How can an antibody cover exposed hydrocarbon while satisfying the charges beside it? That is the problem at this site on a helix-turn-helix transcriptional regulator from Carnobacterium, where aliphatic and charged side chains mingle across helices and loops. All structures and binding effects here are computed, and none has been measured.

The target sequence: MIESFAEKVERRLSDKGMTNYFLAKKLGISPSYLSEILNGKKLAIEQRVKIAEYLEFKLEIADVRKPLNVKGKEVAR

The starting antibody Fv: VH: EVQLVESGGGLVQPGGSLRLSCVASGFTFSDYAMNWVRQAPGKGLEWLSYISDSGSTIYYADSVKGRFTISRDNAKNSMYLQMNSLRAEDTAVYYCVRHLGGFGSRYIYGFLKSWGQGTLVTVSS VL: DIVMTQSPLSLPVTPGEPASISCRSSQSLLELFFNLLDWYLQKPGQSPQLLIYLASIRASGVPDRFSGSGSGTDFTLKISRVEAEDVGVYYCMQGKLPYTFGQGTRLEIK

Predicted structure:
């Protein structure tokens, strides 16, 4: 089963006993912006890199590409 | 706390062999690729070898290819460097280094974040 | 192999003043969205530690007086106000296969 970026983040936060709010504070971003990154509304490639480095997990190319819709077209944001 | 402890360094004659070990703790060893990096006395850093988390993917620098063999035993949280046909220019401190991220076209980044204290190998007559 | 060239090789600095270290690669380090260029510091008697990755991103726990910039083949590490604890040898490393380091820049307090 391929783990999404958000699933990697959620697993690592659970392992470390951290909340999304705490992570947002450590990254210097708002909790709402972090939520948008995790639910796919914002791609925010540099922030995904910082999240992965902080939480110490592998960041794959699939984690920083825009998702495709059911017809194979790129989904904005 | 991430800890990497190298051992097995020492004095060896040219043409000899030595096996270095690195024992890891403070993280899930089997989730991370590992590297060996060396530093000759008074000199800069030289990357030597990479081994993936499972051990299935291995790379070597040209300077050691054919003479050194990297391996790992995930059940023992350990990585090894078998060094054969040693030369005077192999004299260096050898570092065990945890790779963060991935190596190759699948991954966005890969770099050398956690380093051990090093073990000295001296190749001299 | 990609050759990494640092300058200067020796950098005496008065505490509180800025410092700048240059790193040049023999080939472009741009891969997709990122320049695969990292900076490491080796303090006296210590193992190297990561400072900057992907040319410009500070590693977790690194003070904000350290910054990285550059693209393609030309990269710069800057320290806005040098402190005594910043003494050591700075290395750039390129992240394409096989990894290679610059020669190092020794930062000293004068």
């Amino acid at each position: 089963m391929i783990e999404s970026f958000a699933e990697k983040v959620e697993r690592r936060l659970s392992d470390k006993g951290m909340t999304n709010y705490f992570l947002a504070k450590k990254l210097g971003i708002s909790p709402s912006y972090l939520s948008e990154i995790l639910n796919g509304k914002k791609l925010a490639i540099e922030q995904r890199v910082k999240i992965a480095e902080y939480l110490e997990f592998k960041l794959e190319i699939a984690d920083v590409r825009k998702p495709l819709n059911v017809k194979g077209k790129e989904v904005a944001r | 706390e991430v800890q990497l402890v190298e051992s097995g360094g020492g004095l060896v004659q040219p043409g000899g062999s030595l096996r270095l070990s690195c024992v890891a703790s403070g993280f899930t060893f089997s989730d991370y690729a590992m590297n060996w990096v060396r530093q000759a006395p008074g000199k800069g850093l030289e990357w030597l070898s990479y081994i993936s988390d499972s051990g299935s993917t291995i790379y070597y620098a040209d300077s050691v290819k054919g003479r050194f063999t990297i391996s790992r035993d995930n059940a023992k949280n350990s990585m090894y460097l078998q060094m054969n046909s040693l030369r005077a220019e192999d004299t260096a401190v050898y570092y065990c280094v945890r790779h963060l991220g991935g190596f190759g076209s699948r991954y966005i980044y890969g770099f050398l974040k956690s380093w051990g204290q090093g073990t000295l190998v001296t190749v001299s007559s | 192999d990609i050759v990494m060239t640092q300058s200067p090789l020796s950098l005496p600095v008065t505490p509180g003043e800025p410092a700048s270290i240059s790193c040049r690669s023999s080939q472009s380090l741009l891969e997709l969205f990122f320049n695969l260029l990292d900076w490491y510091l080796q303090k006296p008697g210590q193992s190297p530690q990561l400072l900057i990755y992907l040319a410009s991103i500070r590693a977790s726990g690194v003070p904000d007086r350290f910054s990285g910039s550059g693209s393609g083949t030309d990269f710069t590490l800057k320290i806005s106000r040098v402190e005594a604890e910043d003494v050591g040898v700075y290395y750039c490393m390129q992240g394409k296969l096989p990894y290679t380091f610059g020669q190092g820049t020794r930062l000293e307090i004068k």

Numbering is sequential along each chain. The starting design is the current lead until a variant beats it and takes its place.

Consider light-chain F34->M, in CDR-L1, where the phenylalanine rests against target I45 and V49. This variant comes out behind in the prediction. Methionine keeps no lasting contact, although light-chain S60 now reaches target Y54. A flexible chain probably covers this nonpolar patch less well than a flat ring.

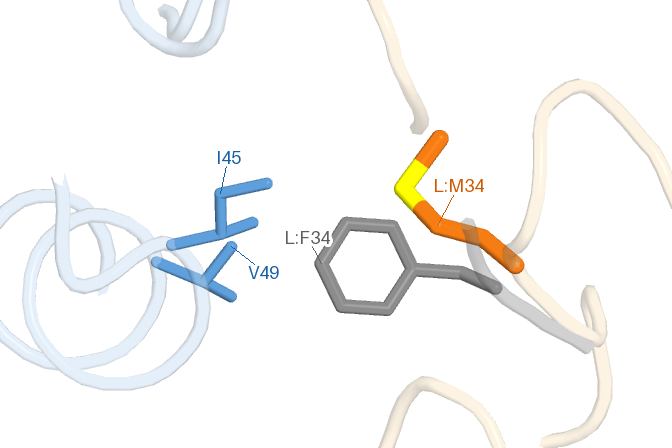
Light-chain F34->M near target I45 and V49, with the old side chain gray, the new one orange and target residues blue. Each close-up shows one of several predicted models, with close polar atoms joined by dashes; some don't hold up in repeat predictions, and the text doesn't count them.

Heavy-chain H99->A replaces a CDR-H3 histidine that has no persistent contact with the target. The substitution is predicted to be harmful. Alanine makes no contact either. Heavy-chain K113 settles against target E53, but heavy-chain Y109 loses target L59 and light-chain L32 loses target I61, so the histidine may help shape the binding loops.

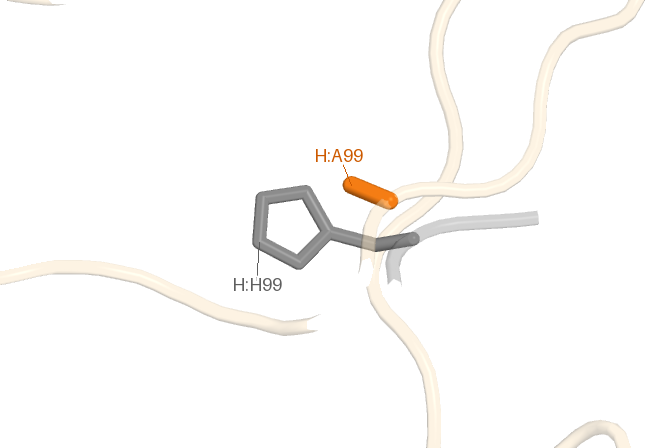
Heavy-chain H99->A, with no target residue close enough to draw.

Heavy-chain Y109->F removes the hydroxyl from a CDR-H3 ring lying against target V49 and L59. The prediction puts it ahead, making it the current lead. Phenylalanine keeps both partners, while some contacts elsewhere lapse, including the backbone hydrogen bond from heavy-chain I108 to target L59. The contacts do not explain the gain; perhaps a hydroxyl is costly to bury among hydrocarbons.

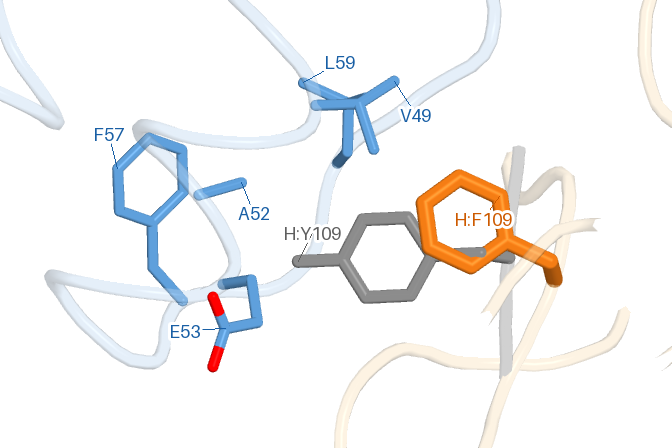
Heavy-chain Y109->F beside target V49, A52, E53, F57 and L59.

In CDR-L2, light-chain S60->Y replaces a serine that touches target Y54 and hydrogen-bonds to target E53 through both side chain and backbone. This is predicted to be helpful and is carried forward. Tyrosine keeps the backbone bond and lies against target K26 and Y54, while light-chain Y53 gains a hydrogen bond to target E53. The ring likely buries surface beyond serine's reach.

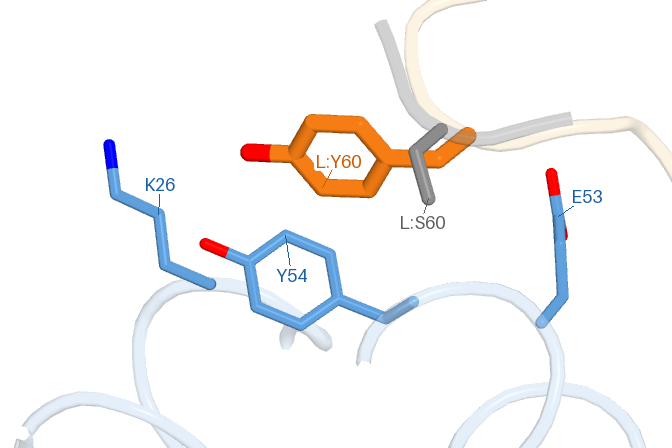
Light-chain S60->Y with target K26, E53 and Y54.

The next variant combines heavy-chain D53->E + I108->V + K113->Y + light-chain L54->I. Beforehand, the CDR-H2 aspartate pairs with target K58, the isoleucine touches target I61, the lysine pairs with target E53, and the leucine meets target V49. The combination comes out ahead in the prediction and becomes the current lead.

Heavy-chain E53 keeps the salt bridge, and light-chain I54 keeps its contact. Heavy-chain V108 restores the backbone bond to target L59 and nestles against target L59, I61 and V64. Heavy-chain Y113 lies against target E53, with a hydrogen bond replacing the salt bridge. Heavy-chain F109 also reaches target A52, while heavy-chain F111 and light-chain F33 lose their contacts. The overall fit may be better, but no single substitution can take the credit.

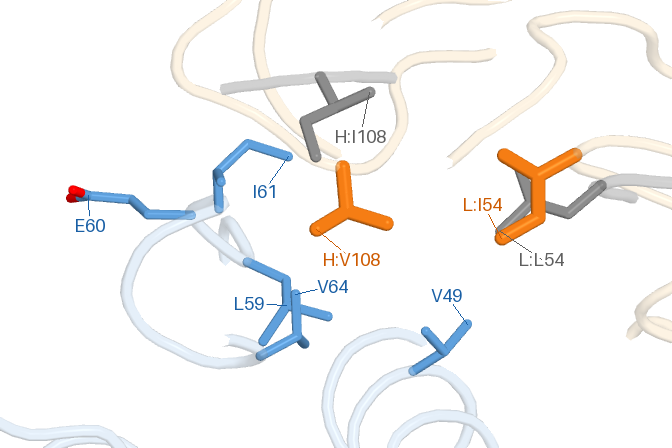
Heavy-chain I108->V + light-chain L54->I among target V49, L59, E60, I61 and V64.

Heavy-chain L100->P alters a CDR-H3 leucine resting against target E53 and E56. It falls far behind in the prediction, and the complex cannot be modelled reliably. Proline has less reach, lacks a backbone NH and restricts the chain, so it may distort the loop.

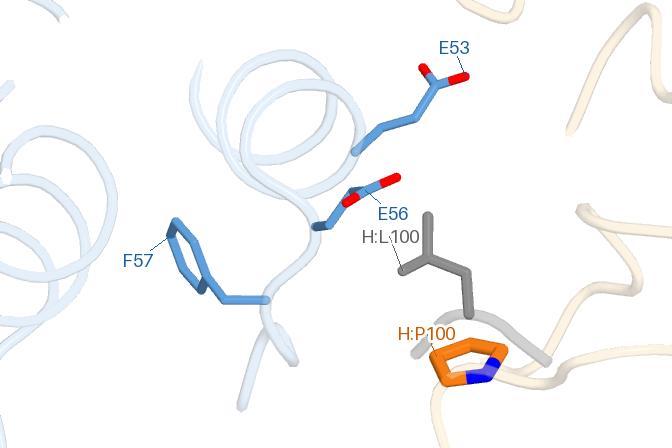
Heavy-chain L100->P near target E53, E56 and F57.

Heavy-chain V108->I returns to the starting residue, replacing the valine that touches target L59, I61 and V64 and forms the backbone bond. The substitution is predicted to be harmless, with no clear gain, so valine stays. Isoleucine retains only target I61, and some neighbouring contacts fade. A longer contact list evidently need not mean a better prediction, and valine alone is unlikely to explain the combination's success.

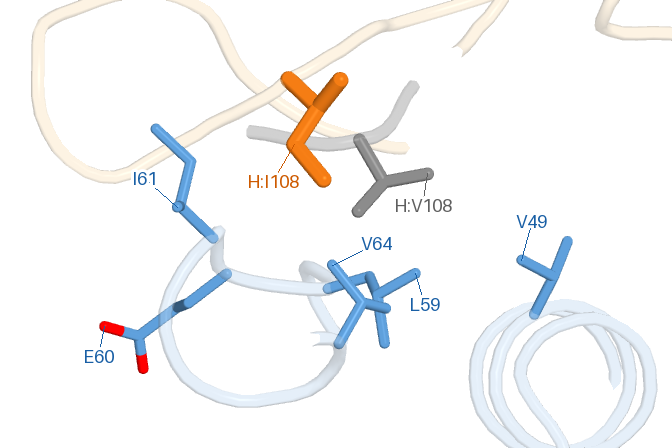
Heavy-chain V108->I beside target V49, L59, E60, I61 and V64.

Light-chain Y60->S is another reversal, removing a tyrosine that now touches target Y54 and bonds through its backbone to target E53. Serine comes out behind in the prediction. The backbone bond survives, but the Y54 contact goes, and amid other shifts heavy-chain V108 lets go of target L59. Both directions of this exchange thus favor the ring, probably for the surface it covers.

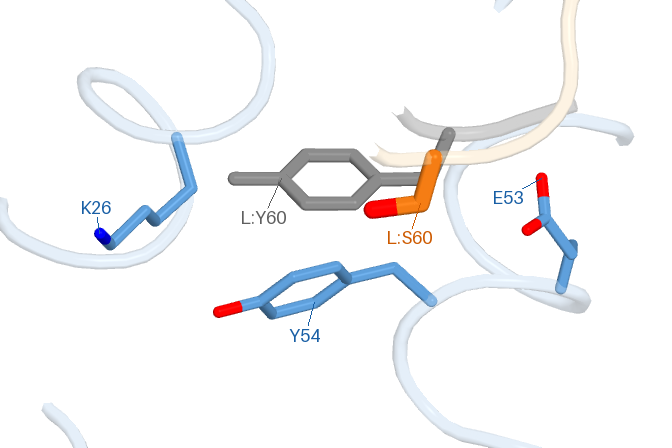
Light-chain Y60->S with target K26, E53 and Y54.

Now take heavy-chain G102->D + V108->Y + F109->L + light-chain Y53->F. The glycine grazes target K58, the valine and phenylalanine cover the patch around target L59, and the framework tyrosine touches target V49 and hydrogen-bonds to target E53. Together they are predicted to be very harmful, leaving no trustworthy model of the complex. Crowding at heavy-chain 102 or 108, or loss of the light-chain hydroxyl, could contribute, but the causes cannot be separated.

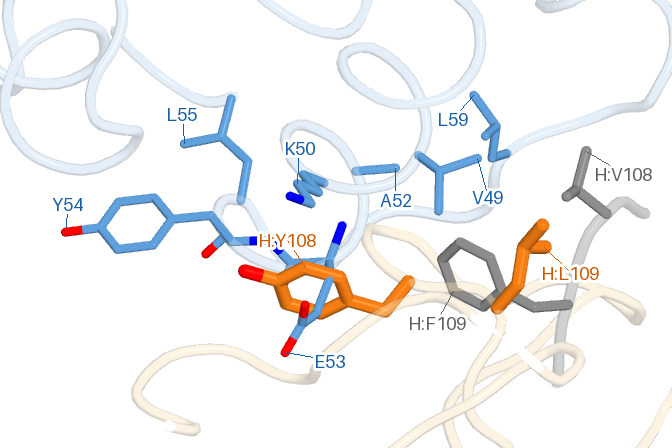
Heavy-chain V108->Y + F109->L, laid onto the earlier design's pose, with target V49, K50, A52, E53, Y54, L55 and L59.

Heavy-chain G102->L changes only that CDR-H3 glycine at the edge of target K58. The variant lands far behind in the prediction, with its placement on the target uncertain. The loop may need glycine's small size or unusual backbone angles, which would also count against aspartate here.

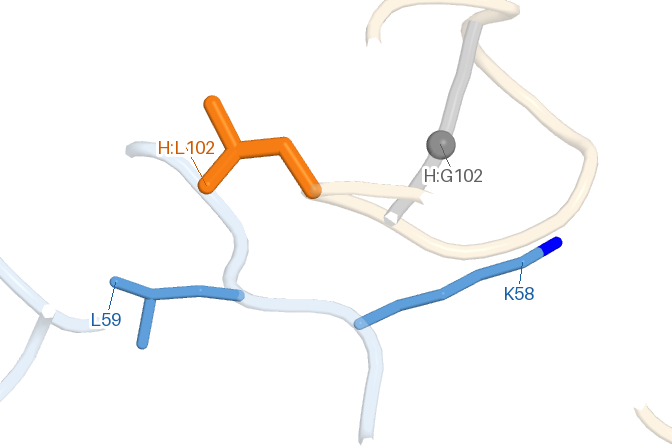
Heavy-chain G102->L, laid onto the earlier design's pose, near target K58 and L59.

In CDR-H1, heavy-chain Y32->N replaces a tyrosine that leans on target E56 and hydrogen-bonds to that residue's backbone and to target R12. The change is predicted to be harmful. Asparagine holds none of these contacts; although it can form hydrogen bonds, it is probably too short to reach.

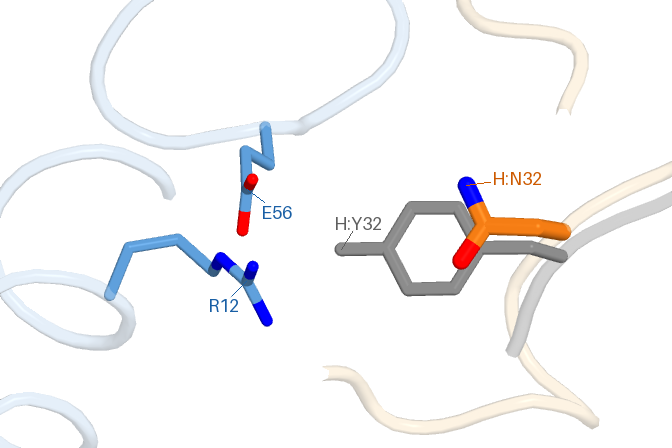
Heavy-chain Y32->N with target R12 and E56.

Heavy-chain Y107->F takes the hydroxyl from a CDR-H3 ring lying along target K58 and E60. The prediction is about level, and the current lead keeps tyrosine. Phenylalanine makes the same contacts, suggesting that the ring does the work, presumably against the hydrocarbon stems of these charged residues.

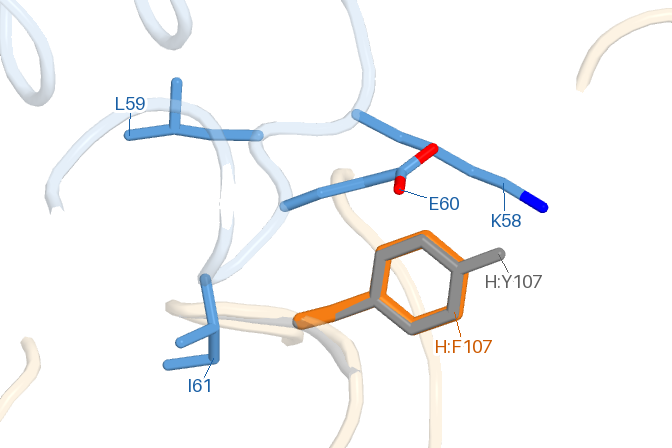
Heavy-chain Y107->F beside target K58, L59, E60 and I61.

Heavy-chain Y113->V removes the tyrosine that covers and hydrogen-bonds to target E53. This variant comes out behind in the prediction. Valine loses touch with the target, likely because it lacks the length and polar tip that both tyrosine and the earlier lysine offer.

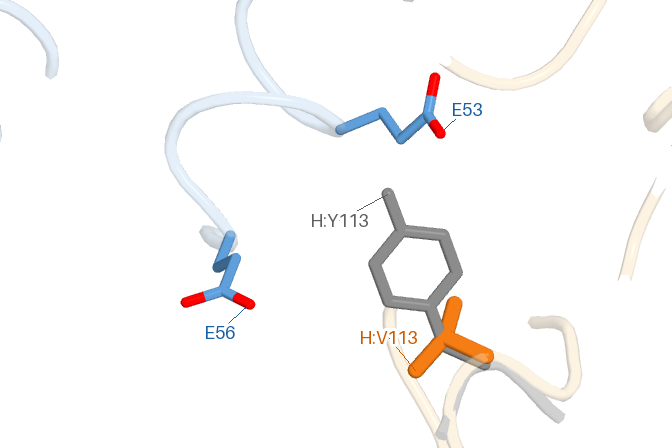
Heavy-chain Y113->V near target E53 and E56.

Another combination is heavy-chain L100->P + Y107->T + F109->L + light-chain I57->L. In order, the old residues touch target E53 and E56; K58 and E60; V49, A52 and L59; and E46, V49 and K50. The set is predicted to be very harmful, and no dependable binding arrangement emerges. The proline, severely damaging alone, could account for this, so we learn little about its companions.

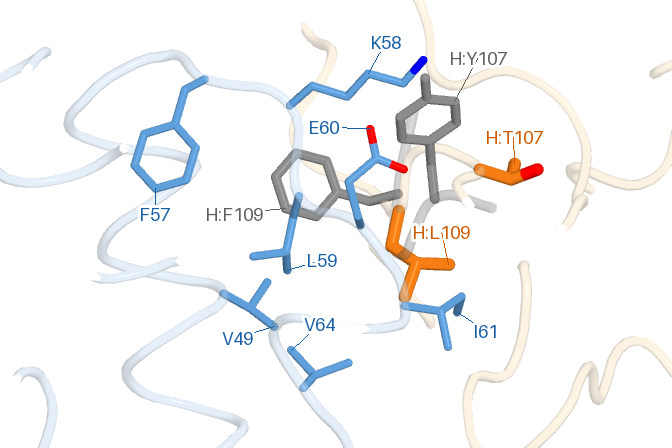
Heavy-chain F109->L + Y107->T with target V49, F57, K58, L59, E60, I61 and V64.

Light-chain Y53->E puts an acid in place of the framework ring that rests on target V49 and E53 and hydrogen-bonds to the latter. The prediction places it far behind, without a credible docked structure. Glutamate plausibly repels target E53 while stripping nonpolar cover from V49.

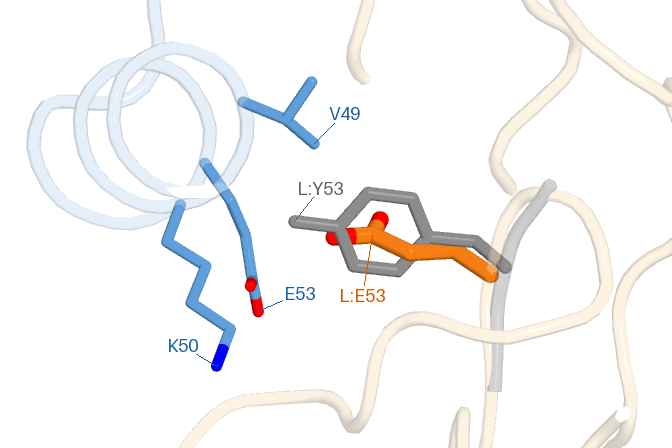
Light-chain Y53->E, laid onto the earlier design's pose, with target V49, K50 and E53.

The best design therefore carries heavy-chain D53->E + I108->V + Y109->F + K113->Y + light-chain L54->I + S60->Y. It comes out far ahead of the start in the prediction, with a confidently modelled interface.

Its sequence: VH: EVQLVESGGGLVQPGGSLRLSCVASGFTFSDYAMNWVRQAPGKGLEWLSYISESGSTIYYADSVKGRFTISRDNAKNSMYLQMNSLRAEDTAVYYCVRHLGGFGSRYVFGFLYSWGQGTLVTVSS VL: DIVMTQSPLSLPVTPGEPASISCRSSQSLLELFFNLLDWYLQKPGQSPQLLIYIASIRAYGVPDRFSGSGSGTDFTLKISRVEAEDVGVYYCMQGKLPYTFGQGTRLEIK

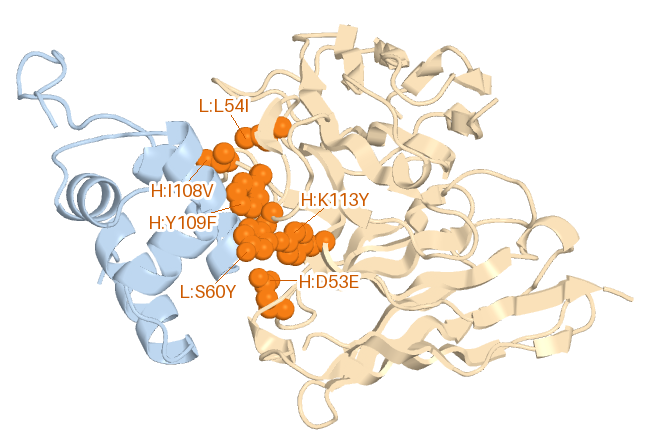
The whole final complex, with the target pale blue, the binder pale orange and side chains that differ from the start as orange spheres.

The predictions favor nonpolar cover for target I45, V49, L59, I61 and V64: phenylalanine at heavy-chain 109 and light-chain 34, and valine or isoleucine at heavy-chain 108. Around target E53, Y54 and E56, they favor tyrosines at heavy-chain 32 and 113 and light-chain 53 and 60, along with leucine at heavy-chain 100. Either tyrosine or phenylalanine suits heavy-chain 107. Heavy-chain E53, R98 and R106 supply modelled salt bridges to target K58, E56 and E60 respectively, though their individual worth is untested.

The predictions argue against shortening the tyrosines that reach the target or placing an acid at light-chain 53. Within CDR-H3, they favor keeping H99 and G102, despite their scant contact, and avoiding proline at position 100.